# Reshaping a minibinder against a DUF6176 family protein

The surface this binder covers on its target, a DUF6176 family protein from an unclassified Arthrobacter, is largely nonpolar: a strand, the loop after it, and a stretch of short helices and proline-rich loop farther along the chain. The 94-residue binder meets it with its N-terminal loop and its first and third helices.

Target: MECITWFVPILPGKLDEWKALIEEINGPGKEEYRRSHERLGLTREVASHMQTPQGDFVAMYQEAEDLAKAFHGLAASNDPYDVWLKEKLQEVHGITAEMLQGPLPASLLFDVTTSTSGAADRPAARPAVL

Starting binder: DKYQTFTIETIERMFPRTIDRMLSNAKDELDDDDKEELRKLFDEAYERFMEELNSSKSFDEENPSQGWFIIMEFVVELNQIAAELKEEKRRKRQ

Every structure and every effect on binding here comes from computer prediction, not measurement. Each round alters the incumbent, the best design so far, and is judged against it.

## Round 1: W to M at position 68

The binder's W68, in helix 3, lies against target W6, M99 and P105 and hydrogen-bonds to the P103 backbone. What is the consequence of methionine for binding?

Prediction: Reduced binding, with no reliable placement on the target. Methionine is hydrophobic but lacks the indole's broad face and NH donor, which probably both matter.

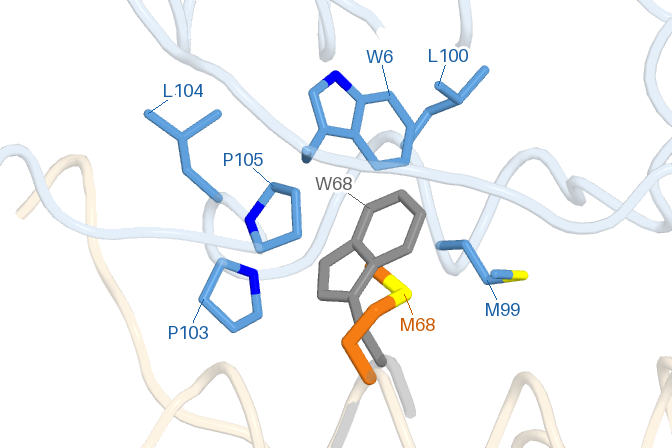
W to M at position 68 near target W6, M99, P103 and P105, with the old side chain gray, the new orange and target residues blue. The close-ups each come from a single predicted structure, whose polar contacts are dashed; the text follows the consensus of the predictions, so the two can differ.

## Round 2: W to A at position 68

The same tryptophan, set among target W6, M99, P103 and P105, becomes alanine. How does this affect binding?

Prediction: It erodes binding severely, and the binder's position is uncertain. A methyl group presumably leaves empty space that methionine could partly fill.

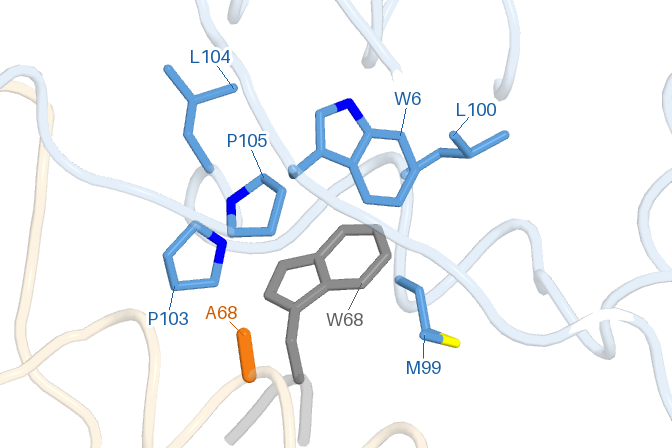
W to A at position 68, with target W6, M99, P103 and P105.

## Round 3: I to T at position 71

The binder's I71, in helix 3, rests on target M99. How does threonine look for binding?

Prediction: Poor; binding deteriorates and no dependable complex emerges. A smaller, polar side chain is likely a worse partner for methionine.

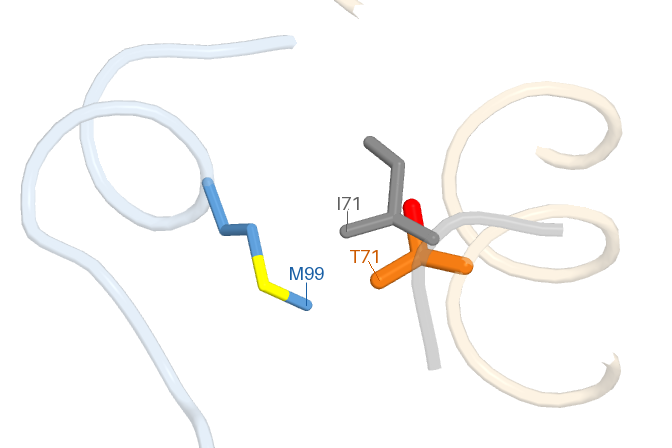
I to T at position 71, with target M99.

## Round 4: Y to F at position 3, F to V at position 6, P to E at position 64

The binder's Y3 and F6, in the N-terminal loop, and P64, in helix 3, all touch target P103. F6 also covers target M99 and G102. What follows for binding?

Prediction: Weaker binding, with the docking unresolved. Lost aromatic surface or a charge beside the target's proline could contribute, but the changes cannot be separated.

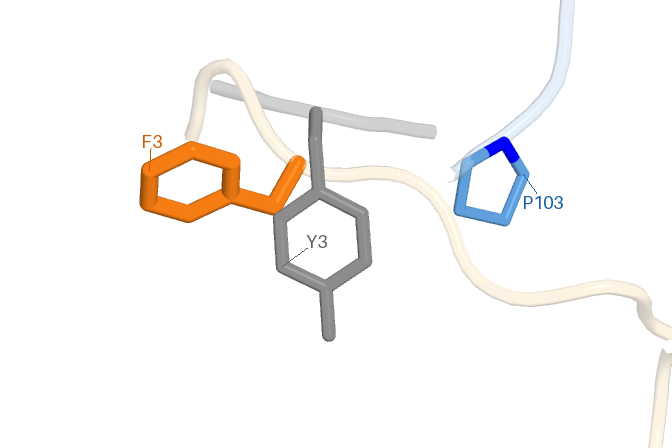
Y to F at position 3 beside target P103, with the variant overlaid on the earlier pose.

## Round 5: P to G at position 64

The binder's P64 sits against target P103. What does glycine do to binding?

Prediction: It boosts binding, and this variant becomes the incumbent. G64 only grazes target P103, L104 and P105. Binder Q4 gains a backbone-to-backbone hydrogen bond with target Q101, while binder R21 loses its salt bridge to target E98. Removing the ring may let the binder settle differently against the loop.

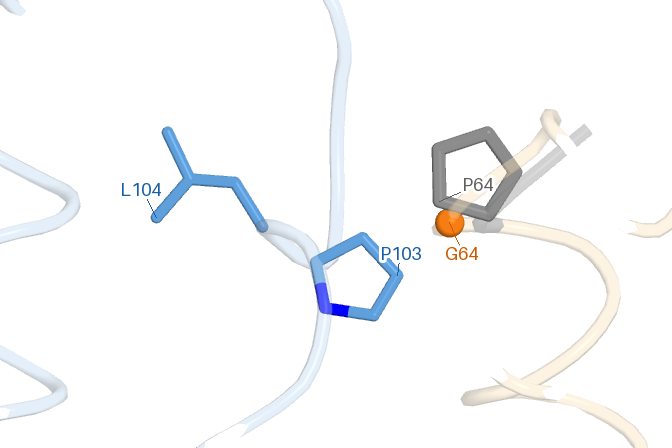
P to G at position 64, with target P103 and L104.

## Round 6: F to W at position 6, M to N at position 14, I to K at position 71

The binder's F6 covers target M99, G102 and P103, its M14 in helix 1 touches target E98, and its I71 meets target M99. How does this trio look for binding?

Prediction: Very poor; binding drops sharply and the complex is ill-defined. Lysine beside the target's methionine is a plausible liability, though no change is isolated.

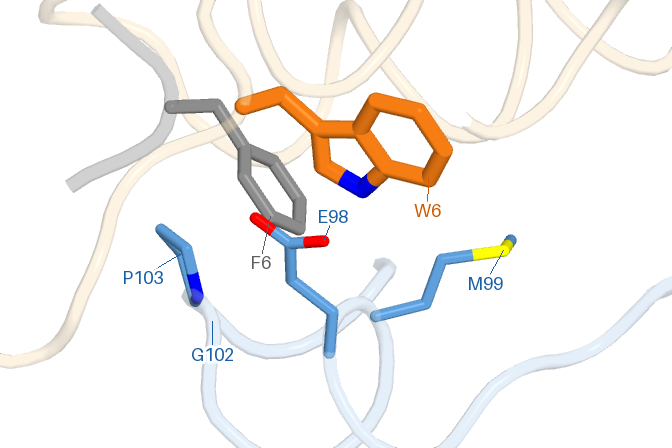
F to W at position 6, with target E98, M99, G102 and P103.

## Round 7: Y to I at position 3

In the incumbent, binder Y3 leans on target A68 and H72. What is the binding consequence of isoleucine?

Prediction: Reduced binding. I3 keeps target H72 but loses A68, suggesting that the branched side chain lacks the ring's reach.

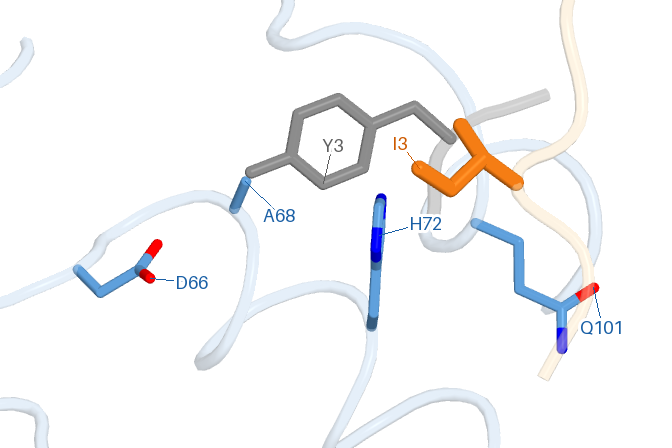
Y to I at position 3, with target A68 and H72.

## Round 8: G to S at position 64

The binder's G64 makes only glancing contact with target P103, L104 and P105. How does serine affect binding?

Prediction: It erodes binding greatly. S64 touches target P103 and hydrogen-bonds to the L104 backbone, so the contacts alone do not explain the loss. Since glycine also beats proline, this spot may prefer no side chain.

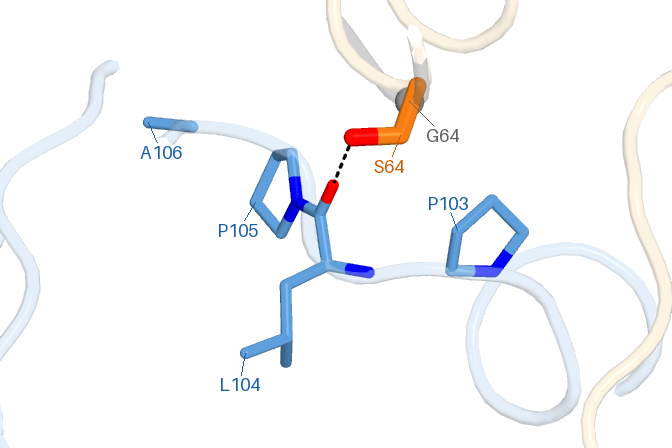
G to S at position 64, with target P103, L104, P105 and A106.

## Round 9: V to A at position 75

The binder's V75, in helix 3, contacts target L11. How does alanine look for binding?

Prediction: Promising; binding improves, and the new incumbent carries A75 alongside G64. Alanine still reaches target L11, and binder N79 now does too. The smaller, helix-favoring residue may let the helix sit closer.

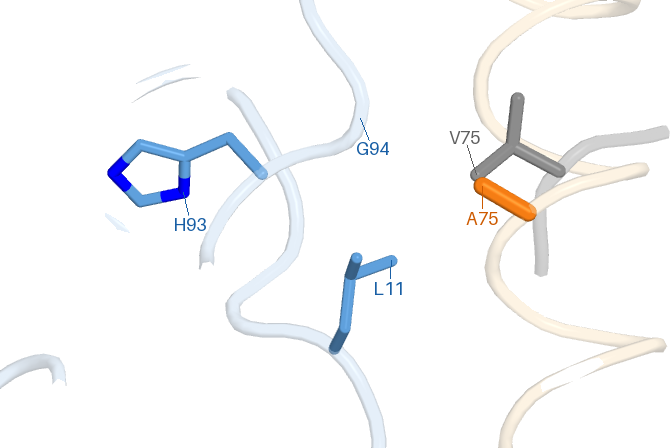
V to A at position 75, with target L11, H93 and G94.

## Round 10: F to Y at position 6

The binder's F6 spreads over target M99, G102 and P103. What does an added hydroxyl mean for binding?

Prediction: Diminished binding. Y6 hydrogen-bonds to the target's M99 backbone and still touches M99 and P103, but loses G102. Accommodating the hydroxyl may pull the ring from a better fit.

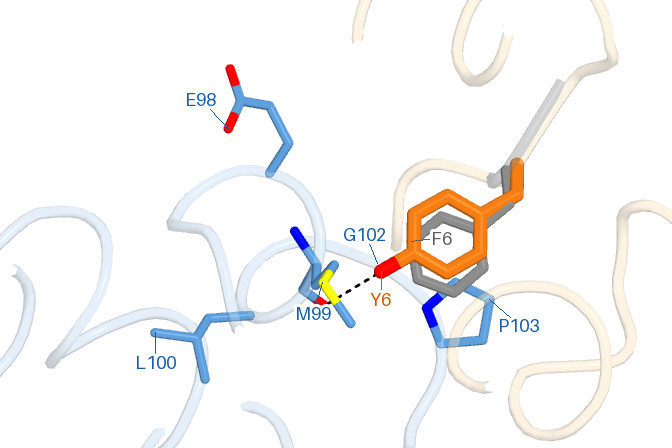
F to Y at position 6, with target M99, G102 and P103.

## Round 11: Y to V at position 3, F to S at position 6, M to F at position 14

Binder Y3 now touches target H72, G102 and P103. Binder F6 covers target M99, G102 and P103, and binder M14 meets target E98 and M99. How do these changes affect binding?

Prediction: They erode binding severely, leaving no trustworthy pose. Stripping the aromatic rings from the N-terminal loop is a likely cause, though F14 may share the blame.

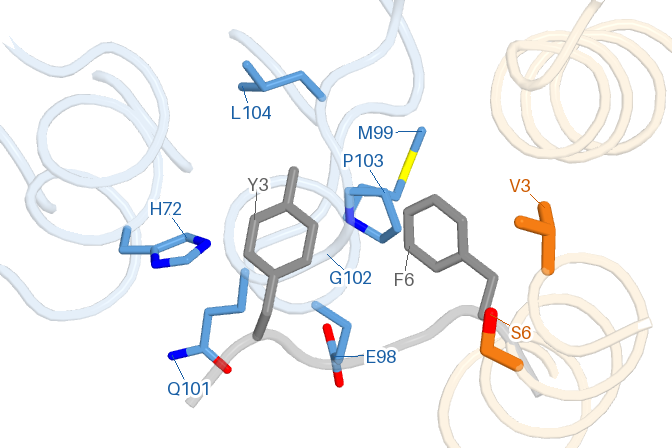
Y to V at position 3 and F to S at position 6, overlaid on the earlier pose near target H72, M99, G102 and P103.

## Round 12: R to E at position 21, S to K at position 65, N to D at position 79

The binder's R21, in helix 1, touches target Q90. In helix 3, S65 hydrogen-bonds to the target's P105 backbone and N79 lies against target L11 and P12. How does this set look for binding?

Prediction: Very poor; binding falls steeply and placement is unreliable. E21 may face target acids, K65 may disrupt the hydrogen bond, and D79 puts charge by nonpolar residues. Their individual effects are unknown.

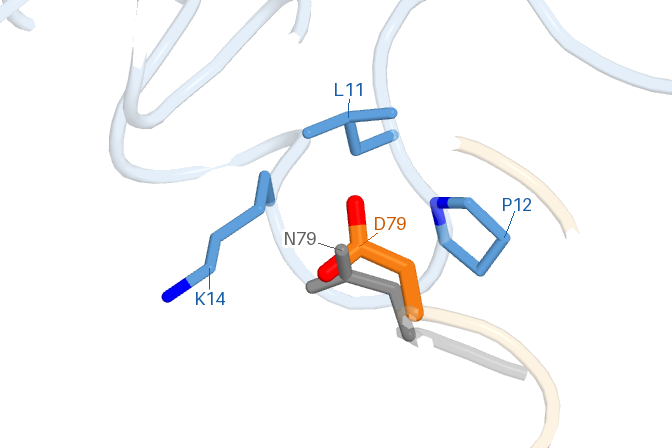
N to D at position 79, overlaid on the earlier pose near target L11, P12 and K14.

## Round 13: M to S at position 72

From helix 3, binder M72 spans target V8, P9 and M99. What is the consequence of serine for binding?

Prediction: Reduced binding. S72 retains only target P9, and is apparently too short to bridge from the strand to M99.

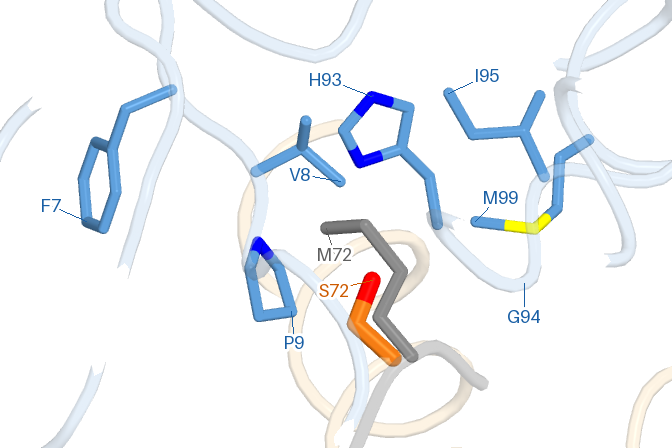
M to S at position 72, with target V8, P9 and M99.

## Round 14: N to Q at position 79

The binder's N79 nestles against target L11 and P12. What does a longer amide do to binding?

Prediction: It weakens binding. Q79 keeps these contacts and hydrogen-bonds to the target's P12 backbone, but binder A75 loses target L11. The extra length may prop the helix away.

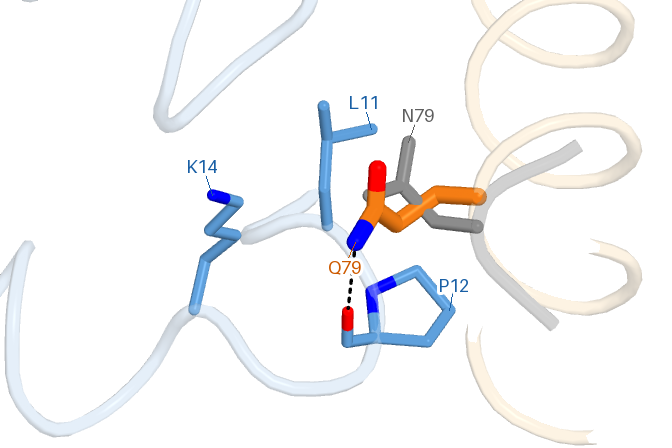
N to Q at position 79, with target L11, P12 and K14.

## Round 15: S to G at position 65

The binder's S65 hydrogen-bonds to the backbone of target P105. How does glycine look for binding?

Prediction: Very poor; binding deteriorates markedly. The bond disappears, G65 merely brushes target P103, and binder Y3 loses target G102 and P103. Serine probably holds this end of the interface in register.

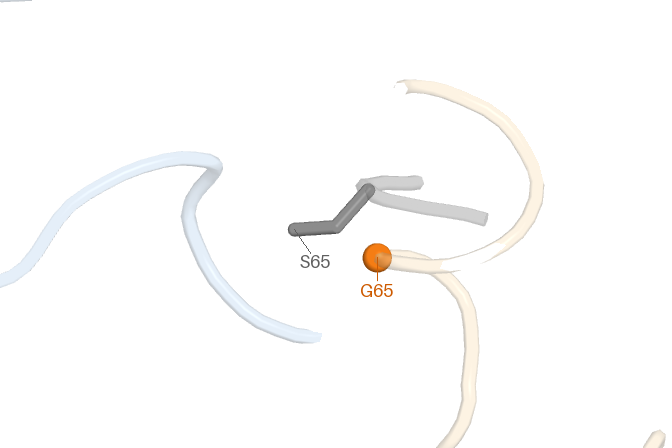
S to G at position 65, with the old binder overlaid on the new pose and no target residue near enough to draw.

## Round 16: Y to I at position 3

This change returns on an incumbent containing A75, in which binder Y3 touches target H72, G102 and P103. What is the binding consequence here?

Prediction: Greatly reduced binding, with no credible docking. The loss exceeds that of round 7, perhaps because the ring now also supports the target's loop.

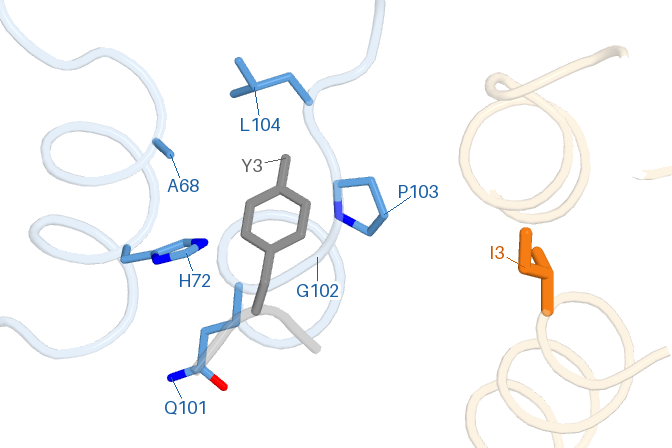
Y to I at position 3, overlaid on the earlier pose near target H72, G102 and P103.

## Round 17: Q to Y at position 4

The binder's Q4, in the N-terminal loop, skims target Q101, G102 and P103. How does tyrosine affect binding?

Prediction: It erodes binding sharply, and the arrangement becomes uncertain. Such light contacts offer little explanation, though a bulky ring might disturb the loop's fit.

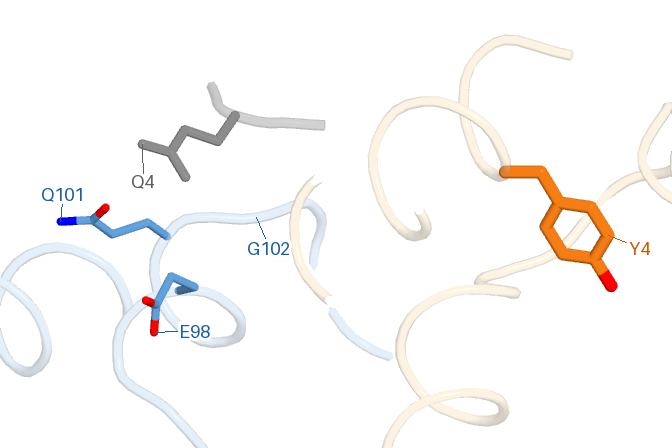
Q to Y at position 4, overlaid on the earlier pose near target E98, Q101 and G102.

## Round 18: R to F at position 21, N to E at position 25, A to V at position 83

Binder R21 touches target Q90, while binder N25 in helix 1 and A83 in helix 3 have no consistent target partner. How does this combination look for binding?

Prediction: Very promising; binding improves greatly, and this becomes the incumbent. F21 lies across target E87, Q90 and E91, presumably on their aliphatic stems. E25 forms a salt bridge with target K14, despite the like charge of target E91 nearby, and V83 reaches target P12. Binder R17 also gains contact with target E98, and binder Q80 with target P12. The wider footprint probably helps, but no single change can take the credit.

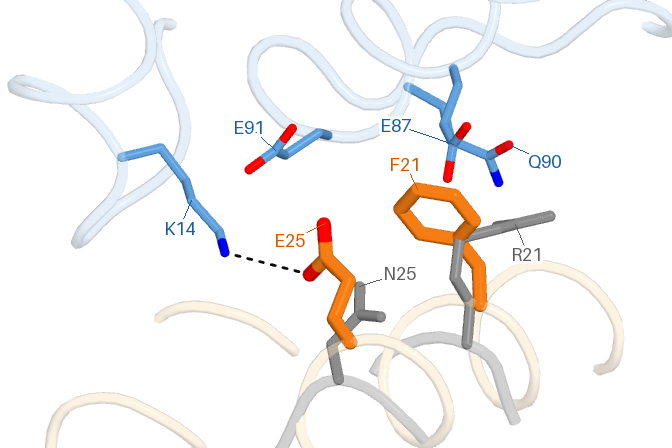
R to F at position 21 and N to E at position 25, with target K14, E87, Q90 and E91.

## The resulting design

The best design overall comes from round 18 and carries F21, E25, G64, A75 and V83. Its interface is modelled with confidence, and its predicted binding is far better than the starting binder's.

Final binder: DKYQTFTIETIERMFPRTIDFMLSEAKDELDDDDKEELRKLFDEAYERFMEELNSSKSFDEENGSQGWFIIMEFAVELNQIAVELKEEKRRKRQ

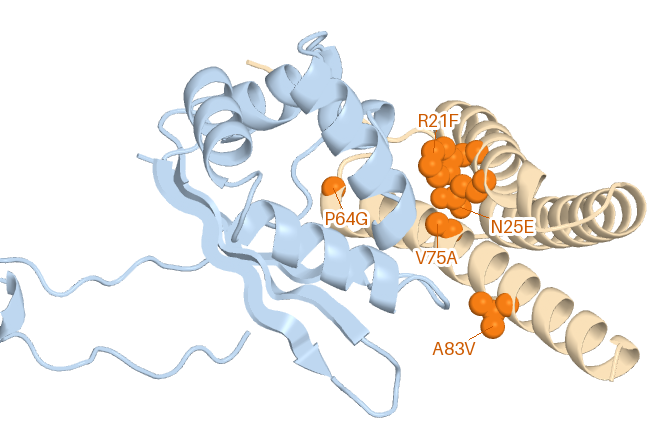
The whole final complex, with the target pale blue, the binder pale orange and side chains that differ from the start as orange spheres.

## What this target wants

The predictions favor a hydrophobic core around target M99 and the loop from G102 to P105. On the binder, that means tryptophan at 68, isoleucine at 71, a long nonpolar residue at 72, and the rings of Y3 and F6, with S65 bonding to the target's backbone. They favor little bulk at close approaches: glycine at 64, alanine at 75 and asparagine over glutamine at 79.

At the rim, the best model pairs binder R17 with target E98. It also benefits from F21, E25 and V83 as a group, facing the target's E87 to E91 helix, K14 and P12 respectively.

The predictions argue against shrinking the core residues or making them polar, and against tyrosine at binder position 4. A new hydrogen bond is no guarantee either: binder S64, Y6 and Q79 each make one, yet each lowers predicted binding.